# Side-chain replacements in a minibinder against a Bacillaceae phosphatase

The target is a phosphotyrosine protein phosphatase I domain-containing protein from Bacillaceae.

Target sequence: MDKKNILVVCTGNTCRSPLAEAYLKKYGSEHVNVKSAGVSAAYGHAISNGSKKVLEKEGIELNHASQPLSEELIQWADEVLTMSSTHKQIVEERYPHQNVSTLQEAAGKEGHDIQDPFGGTDEEYEQTAKMIKKAVKDFLRQS

Starting binder sequence: QHYSLRFRIMIFFIQILDFLQHRLQEMEDRIERNEEDDEEDRRRYRRLLSLYKFLQNIFYRLFQ

All structures and outcomes are computed, with each verdict resting on the score of a modelled interface and none on an experiment.

## Ile14Leu, His22Tyr and Gln56Lys

The mutant combining Ile14Leu, His22Tyr and Gln56Lys is predicted to bind more tightly than the starting binder and becomes the parent sequence. In binder helix 1, Leu14 rests against target Thr11, which isoleucine only grazes, while Tyr22 stays against target His45 but gives up the hydrogen bond to it. In helix 2, Lys56 turns a marginal contact into a salt bridge with target Asp116 and hydrogen bonds to the target backbone at Asp116 and Phe118. The charge pairing plausibly helps, although no replacement is tested alone.

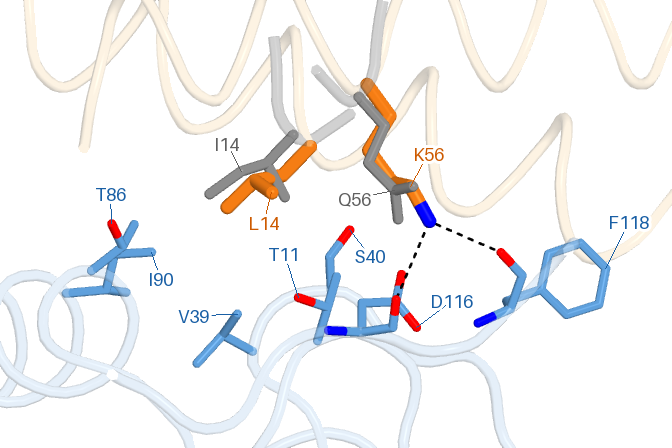
Ile14Leu and Gln56Lys, with old side chains in gray, new ones in orange, and target residues including Thr11, Asp116 and Phe118 in blue. Here and below, any dashes link polar atoms that lie close in one sampled model; the text follows the consensus of the predictions, so the two can differ.

## Phe7Tyr and Asp29Asn

Predicted affinity increases with Phe7Tyr and Asp29Asn, and both helix 1 replacements are carried forward. The ring at binder position 7 still lies against target Ile90 and Glu93, and its new hydroxyl hydrogen-bonds to target Arg94. Binder Asn29 bonds to target Asn49 as the aspartate does. Binder Ser4 and Arg6 also gain hydrogen bonds to target Glu93 and Gln89, respectively, suggesting a better anchored N-terminal end.

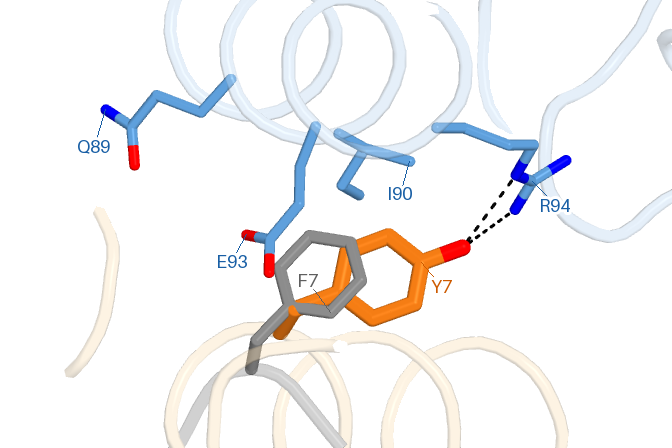
Phe7Tyr beside target Gln89, Ile90, Glu93 and Arg94.

## Gln21Arg

Gln21Arg, in helix 1, is computed to be unfavorable and is dropped. Like glutamine, arginine hydrogen-bonds to target Thr14 and lies against target Phe118. Binder Tyr60 gains a bond to the backbone of target Asp116, but binder Lys56 loses its salt bridge to that residue. The longer, positive side chain may disturb this charge pair.

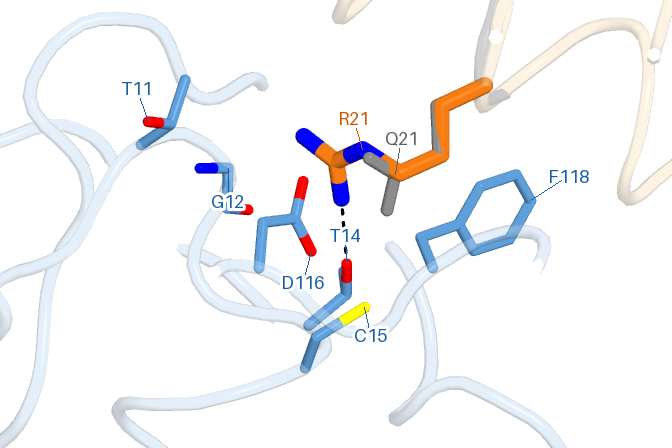
Gln21Arg with target residues including Thr14, Asp116 and Phe118.

## Gln15Asn

The Gln15Asn mutant is superior by the score and becomes the parent sequence. Glutamine at this helix 1 position only brushes target Ser40, whereas asparagine hydrogen-bonds to it. Shortening the side chain by a methylene probably places the amide at a better distance.

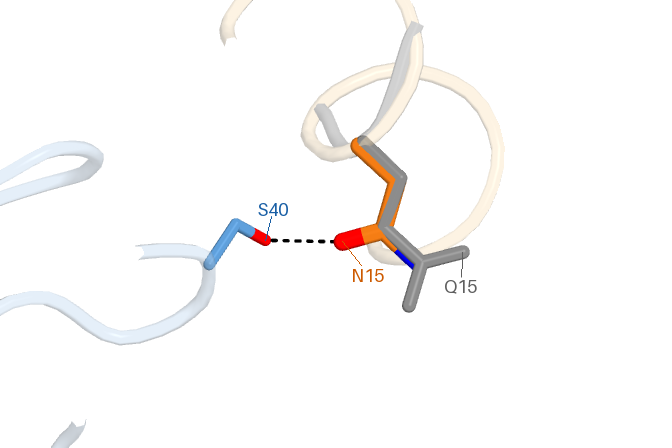
Gln15Asn next to target Ser40.

## Ile58Glu

Ile58Glu is predicted to be harmless but offers no gain, so the parent sequence stands. Neither side chain at this helix 2 position makes lasting contact with the target, which likely explains why a charge is tolerated. Binder Lys56 adds packing against target Asp116 without evident benefit.

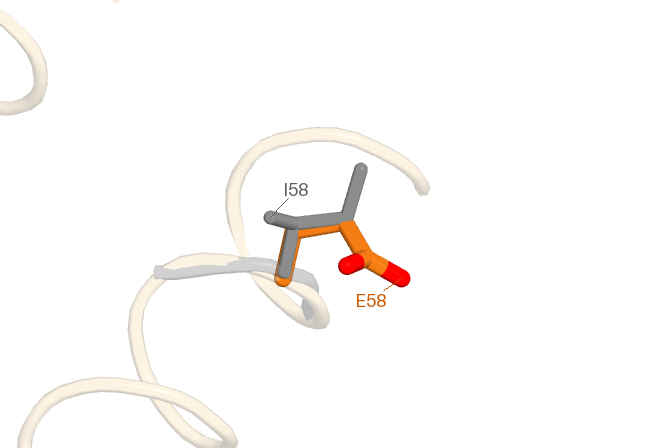
Ile58Glu, with no target residue near enough to be drawn.

## Asn29His and Gln64Trp

With Asn29His and Gln64Trp, the binder is predicted to bind much more weakly, and neither is kept. Binder positions 29 and 28 both lose their hydrogen bonds to target Asn49. At the C-terminus, tryptophan trades a hydrogen bond to target Thr86 for packing against target Ser84 and Asp113. The added packing apparently fails to repay the lost polar contacts, though either replacement could be responsible.

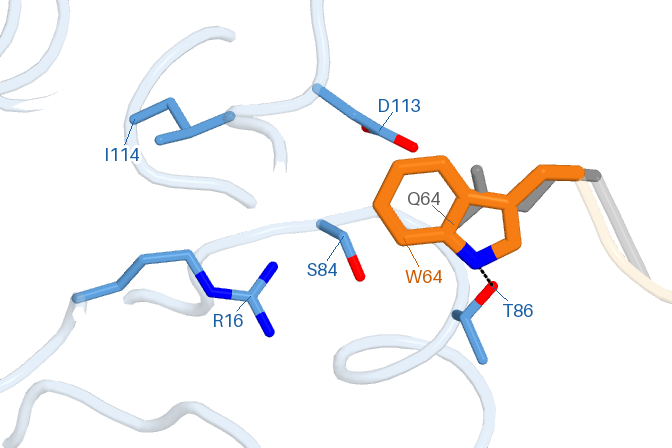
Gln64Trp among target residues including Ser84, Thr86 and Asp113.

## Ile11Val

Ile11Val leaves predicted affinity about the same and is not adopted. Both branched side chains reach target Ile90 from helix 1, so the extra carbon of isoleucine seems dispensable.

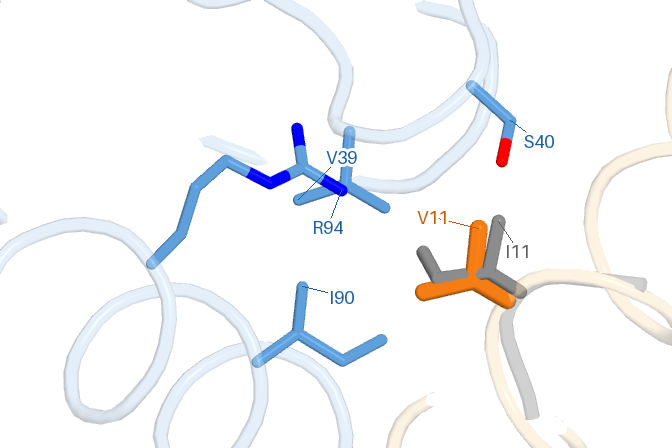
Ile11Val near target Val39, Ser40, Ile90 and Arg94.

## His2Ser and Tyr3Pro

Together, His2Ser and Tyr3Pro are predicted to be very harmful and are discarded. In the binder's N-terminal loop, position 2 loses its faint contact with target Glu93, and Pro3 hardly reaches that residue, against which Tyr3 rests. Removing the aromatic ring or constraining the loop with proline could explain the decline, but the two replacements are not separated.

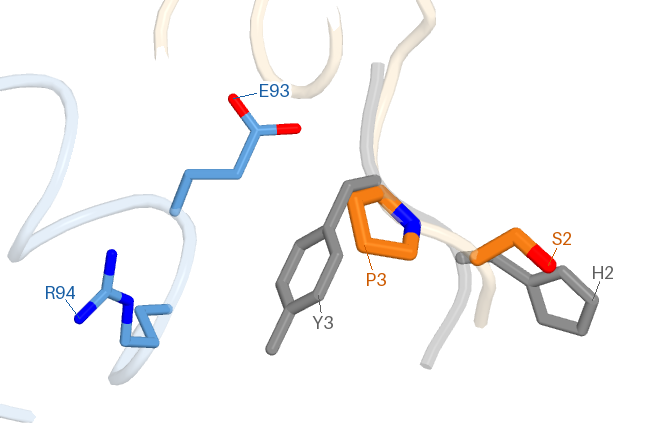
His2Ser and Tyr3Pro beside target Glu93 and Arg94.

## Asn15Glu, Phe19Tyr and Asp37Ala

The mutant carrying Asn15Glu, Phe19Tyr and Asp37Ala is inferior by the score, leaving the parent sequence in place. Binder Glu15 loses the hydrogen bond to target Ser40 and only skims it, as the similarly long glutamine does. Binder positions 19 and 37 make no stable target contact before or after, while binder Glu28 loses its bond to target Asn49. Excess length at position 15 is a plausible cause, though not an isolated one.

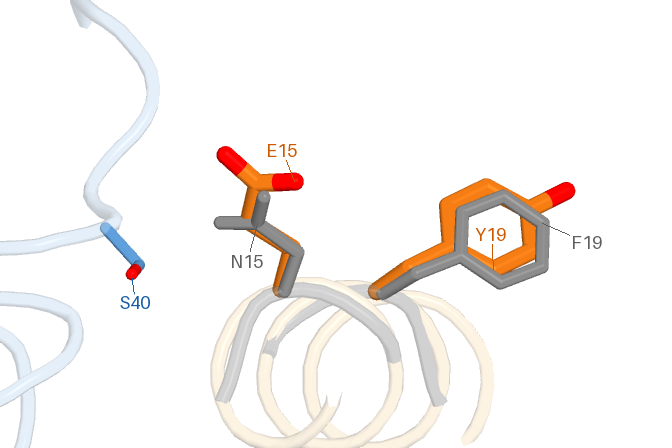
Asn15Glu and Phe19Tyr with target Ser40.

## Ser4His and Phe63Ser

Predicted affinity decreases sharply with Ser4His and Phe63Ser, and both are rejected. Binder Ser4 hydrogen-bonds to target Glu93 through its backbone and side chain, whereas histidine makes only glancing contact, perhaps because it is too bulky for this loop position. In helix 2, position 63 remains at the fringe of target Thr86, so the contacts do not reveal what losing the phenylalanine contributes.

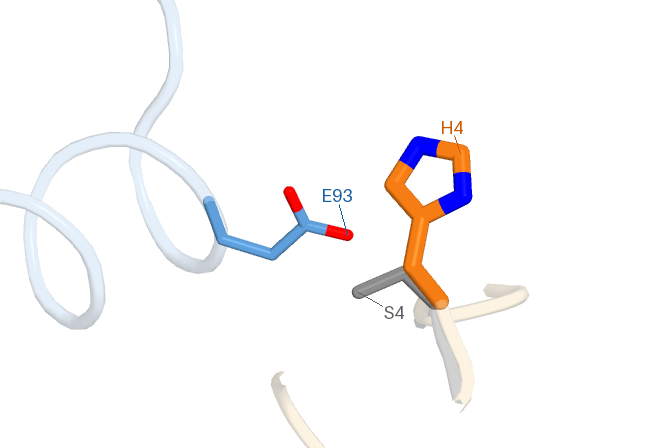
Ser4His next to target Glu93.

## Leu14Phe and Gln25Tyr

The helix 1 pair Leu14Phe and Gln25Tyr is computed to be strongly unfavorable and is not retained. Binder Phe14 keeps the contact with target Thr11 and also reaches target Val39, Thr86 and Ile90, while binder position 25 moves from target Ser48 to His45. Binder Tyr7 and Met10 now meet target Gln89, but binder Ser4 and Arg6 lose their hydrogen bonds. The larger rings may shift the helix, adding packing at the expense of its polar anchors.

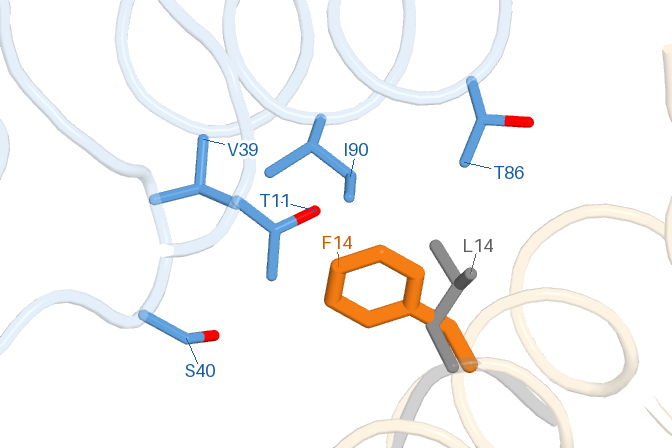
Leu14Phe near target Thr11, Val39, Thr86 and Ile90, with the old binder laid onto the new pose.

## Tyr22Leu, Leu24Ile and Tyr60Met

Combined, Tyr22Leu, Leu24Ile and Tyr60Met are roughly neutral by the score, and the parent sequence is unchanged. Binder positions 22 and 24 still lie against target His45 and Phe118, respectively, suggesting that these contacts accept other hydrophobic shapes. Binder position 60 exchanges a slight contact with target Asp116 for one with target Gln115.

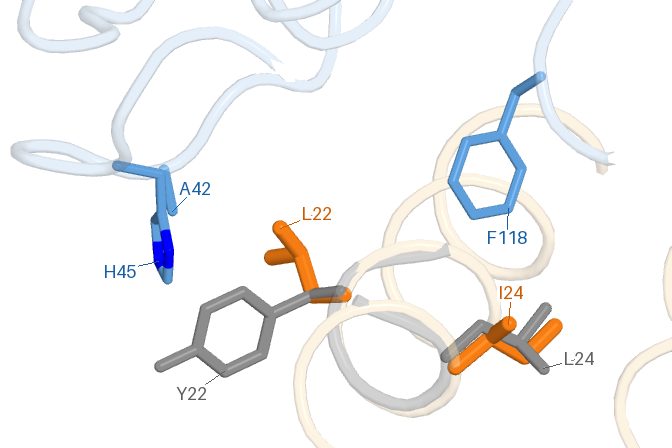
Tyr22Leu and Leu24Ile with target Ala42, His45 and Phe118.

## Tyr7Phe and Leu14Phe

The mutant with Tyr7Phe and Leu14Phe is predicted to bind far more weakly and is set aside. Its placement on the target is too uncertain for new contacts to be read. Chemically, it removes the hydroxyl that bonds to target Arg94 and enlarges the side chain facing target Thr11, and either change might contribute.

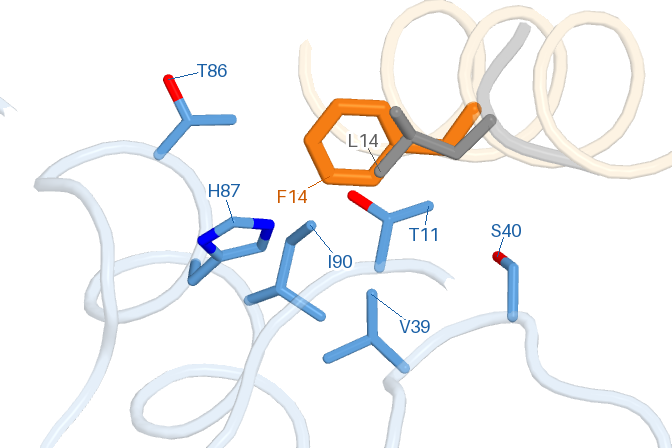
Leu14Phe with target residues including Thr11, Thr86, His87 and Ile90.

## Leu14Asp and Gln25Asp

Introducing Leu14Asp and Gln25Asp greatly decreases predicted affinity, so neither is carried forward. Binder Asp14 stays against target Thr11 and gains hydrogen bonds to it and to target Ser40. Binder position 25 leaves target Ser48 for Phe118, and binder Glu28 loses its bond to target Asn49. Stripping water from the carboxylates may cost more than the new bonds return.

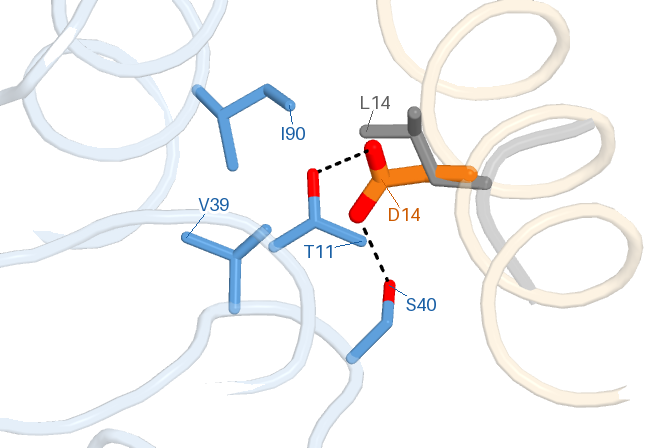
Leu14Asp among target Thr11, Val39, Ser40 and Ile90.

## Asp18Ala and Leu55Val

Asp18Ala with Leu55Val is predicted to be helpful, and both enter the parent sequence. Binder Asp18 only skirts target Gly12 and Ser40 through Ala42, whereas alanine settles against Ser40. Binder Tyr22 gains packing against target Gly12 and hydrogen bonds to the target backbone at Gly12 and Ala42. A small, uncharged residue may let helix 1 seat more closely. Position 55 in helix 2 has no persistent target contact in either form, but an indirect contribution cannot be excluded.

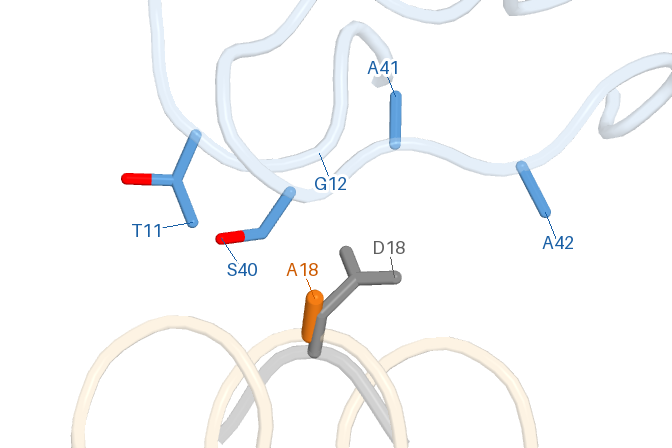
Asp18Ala beside target Thr11, Gly12, Ser40, Ala41 and Ala42.

## Tyr7Phe

On its own, Tyr7Phe is computed to be unfavorable, and tyrosine stays. Phenylalanine keeps the packing against target Ile90 and Glu93 and adds target Gln89, but cannot hydrogen-bond to target Arg94. The bonds from binder Ser4 and Arg6 disappear as well. This mutant isolates the hydroxyl, which appears to support the surrounding polar network.

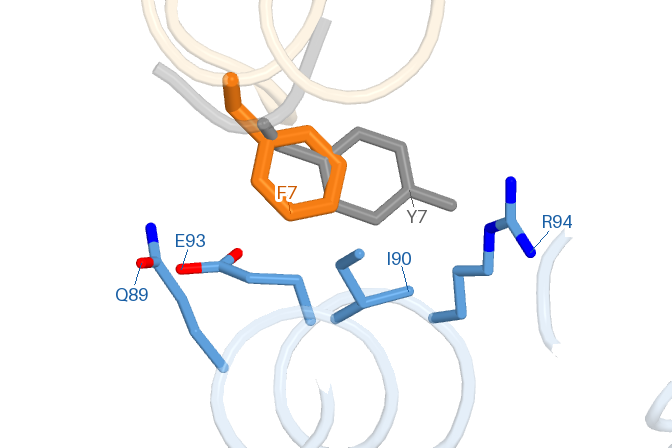
Tyr7Phe with target Gln89, Ile90, Glu93 and Arg94.

## Met10Gly, Leu24Phe and Tyr52Trp

The combination of Met10Gly, Leu24Phe and Tyr52Trp is far inferior by the score and is dropped. Glycine removes the packing against target Thr86 and Ile90 and may destabilize helix 1. Binder positions 24 and 52 still meet target Phe118, but Trp52 lacks the tyrosine's hydrogen bond to target Asp116. Binder Gln21 and Gln25 also lose their bonds to target Thr14. The decline cannot be assigned to any one replacement.

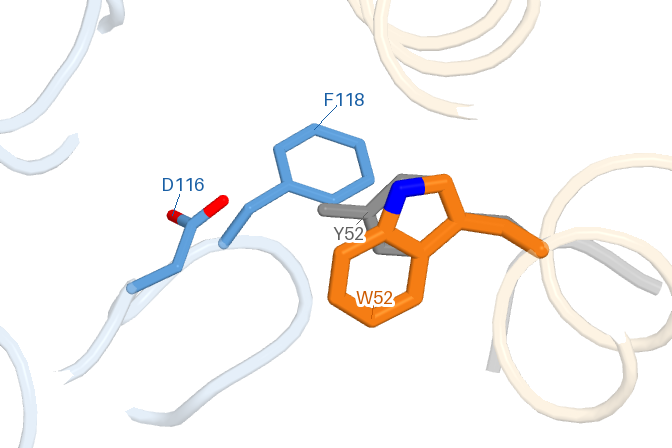
Tyr52Trp beside target Asp116 and Phe118.

## The resulting binder and the target's preferences

The best design carries Phe7Tyr, Ile14Leu, Gln15Asn, Asp18Ala, His22Tyr, Asp29Asn, Leu55Val and Gln56Lys. It is predicted to bind far more tightly than the starting binder, and its interface is modelled with confidence.

Final binder sequence: QHYSLRYRIMIFFLNILAFLQYRLQEMENRIERNEEDDEEDRRRYRRLLSLYKFVKNIFYRLFQ

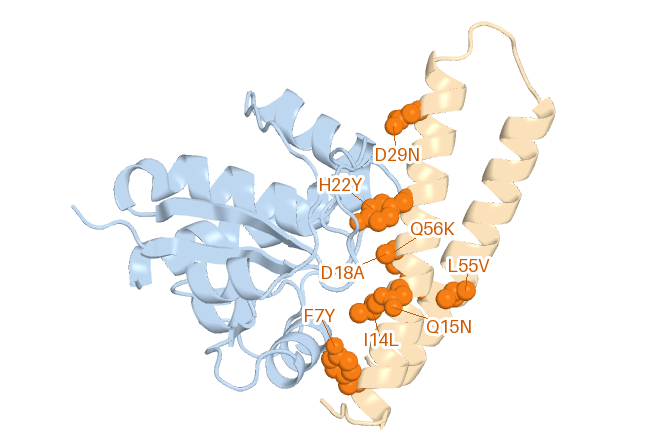
The whole final complex, with the target in pale blue, the binder in pale orange and side chains that differ from the start as orange spheres.

Along the target helix spanning Thr86 to Arg94, the predictions favor hydrophobic packing from binder Met10, Phe59 and an isoleucine or valine at position 11. Next to these, binder Tyr3, Ser4, Arg6 and Tyr7 engage target Gln89, Glu93 and Arg94, with direct support for the hydroxyl of Tyr7.

Against the target loops around Thr11 and Ser40, the favored binder has a medium aliphatic residue at 14, a short amide at 15 and a small, uncharged residue at 18, while its Gln21, Tyr22 and Gln25 supply hydrogen bonds. Binder Glu28 bonds to target Asn49. Around target Asp116 and Phe118, the predictions favor an aliphatic residue at binder position 24, tyrosine at 52 and a positive lysine at 56.

The predictions disfavor arginine at binder position 21 and phenylalanine at 7. Combined mutants argue, less directly, against a ring or negative charge at 14 and 25, glycine at 10, and replacements that loosen the hold on target Glu93 or Asn49. Extra packing is generally not rewarded when established hydrogen bonds are lost with it.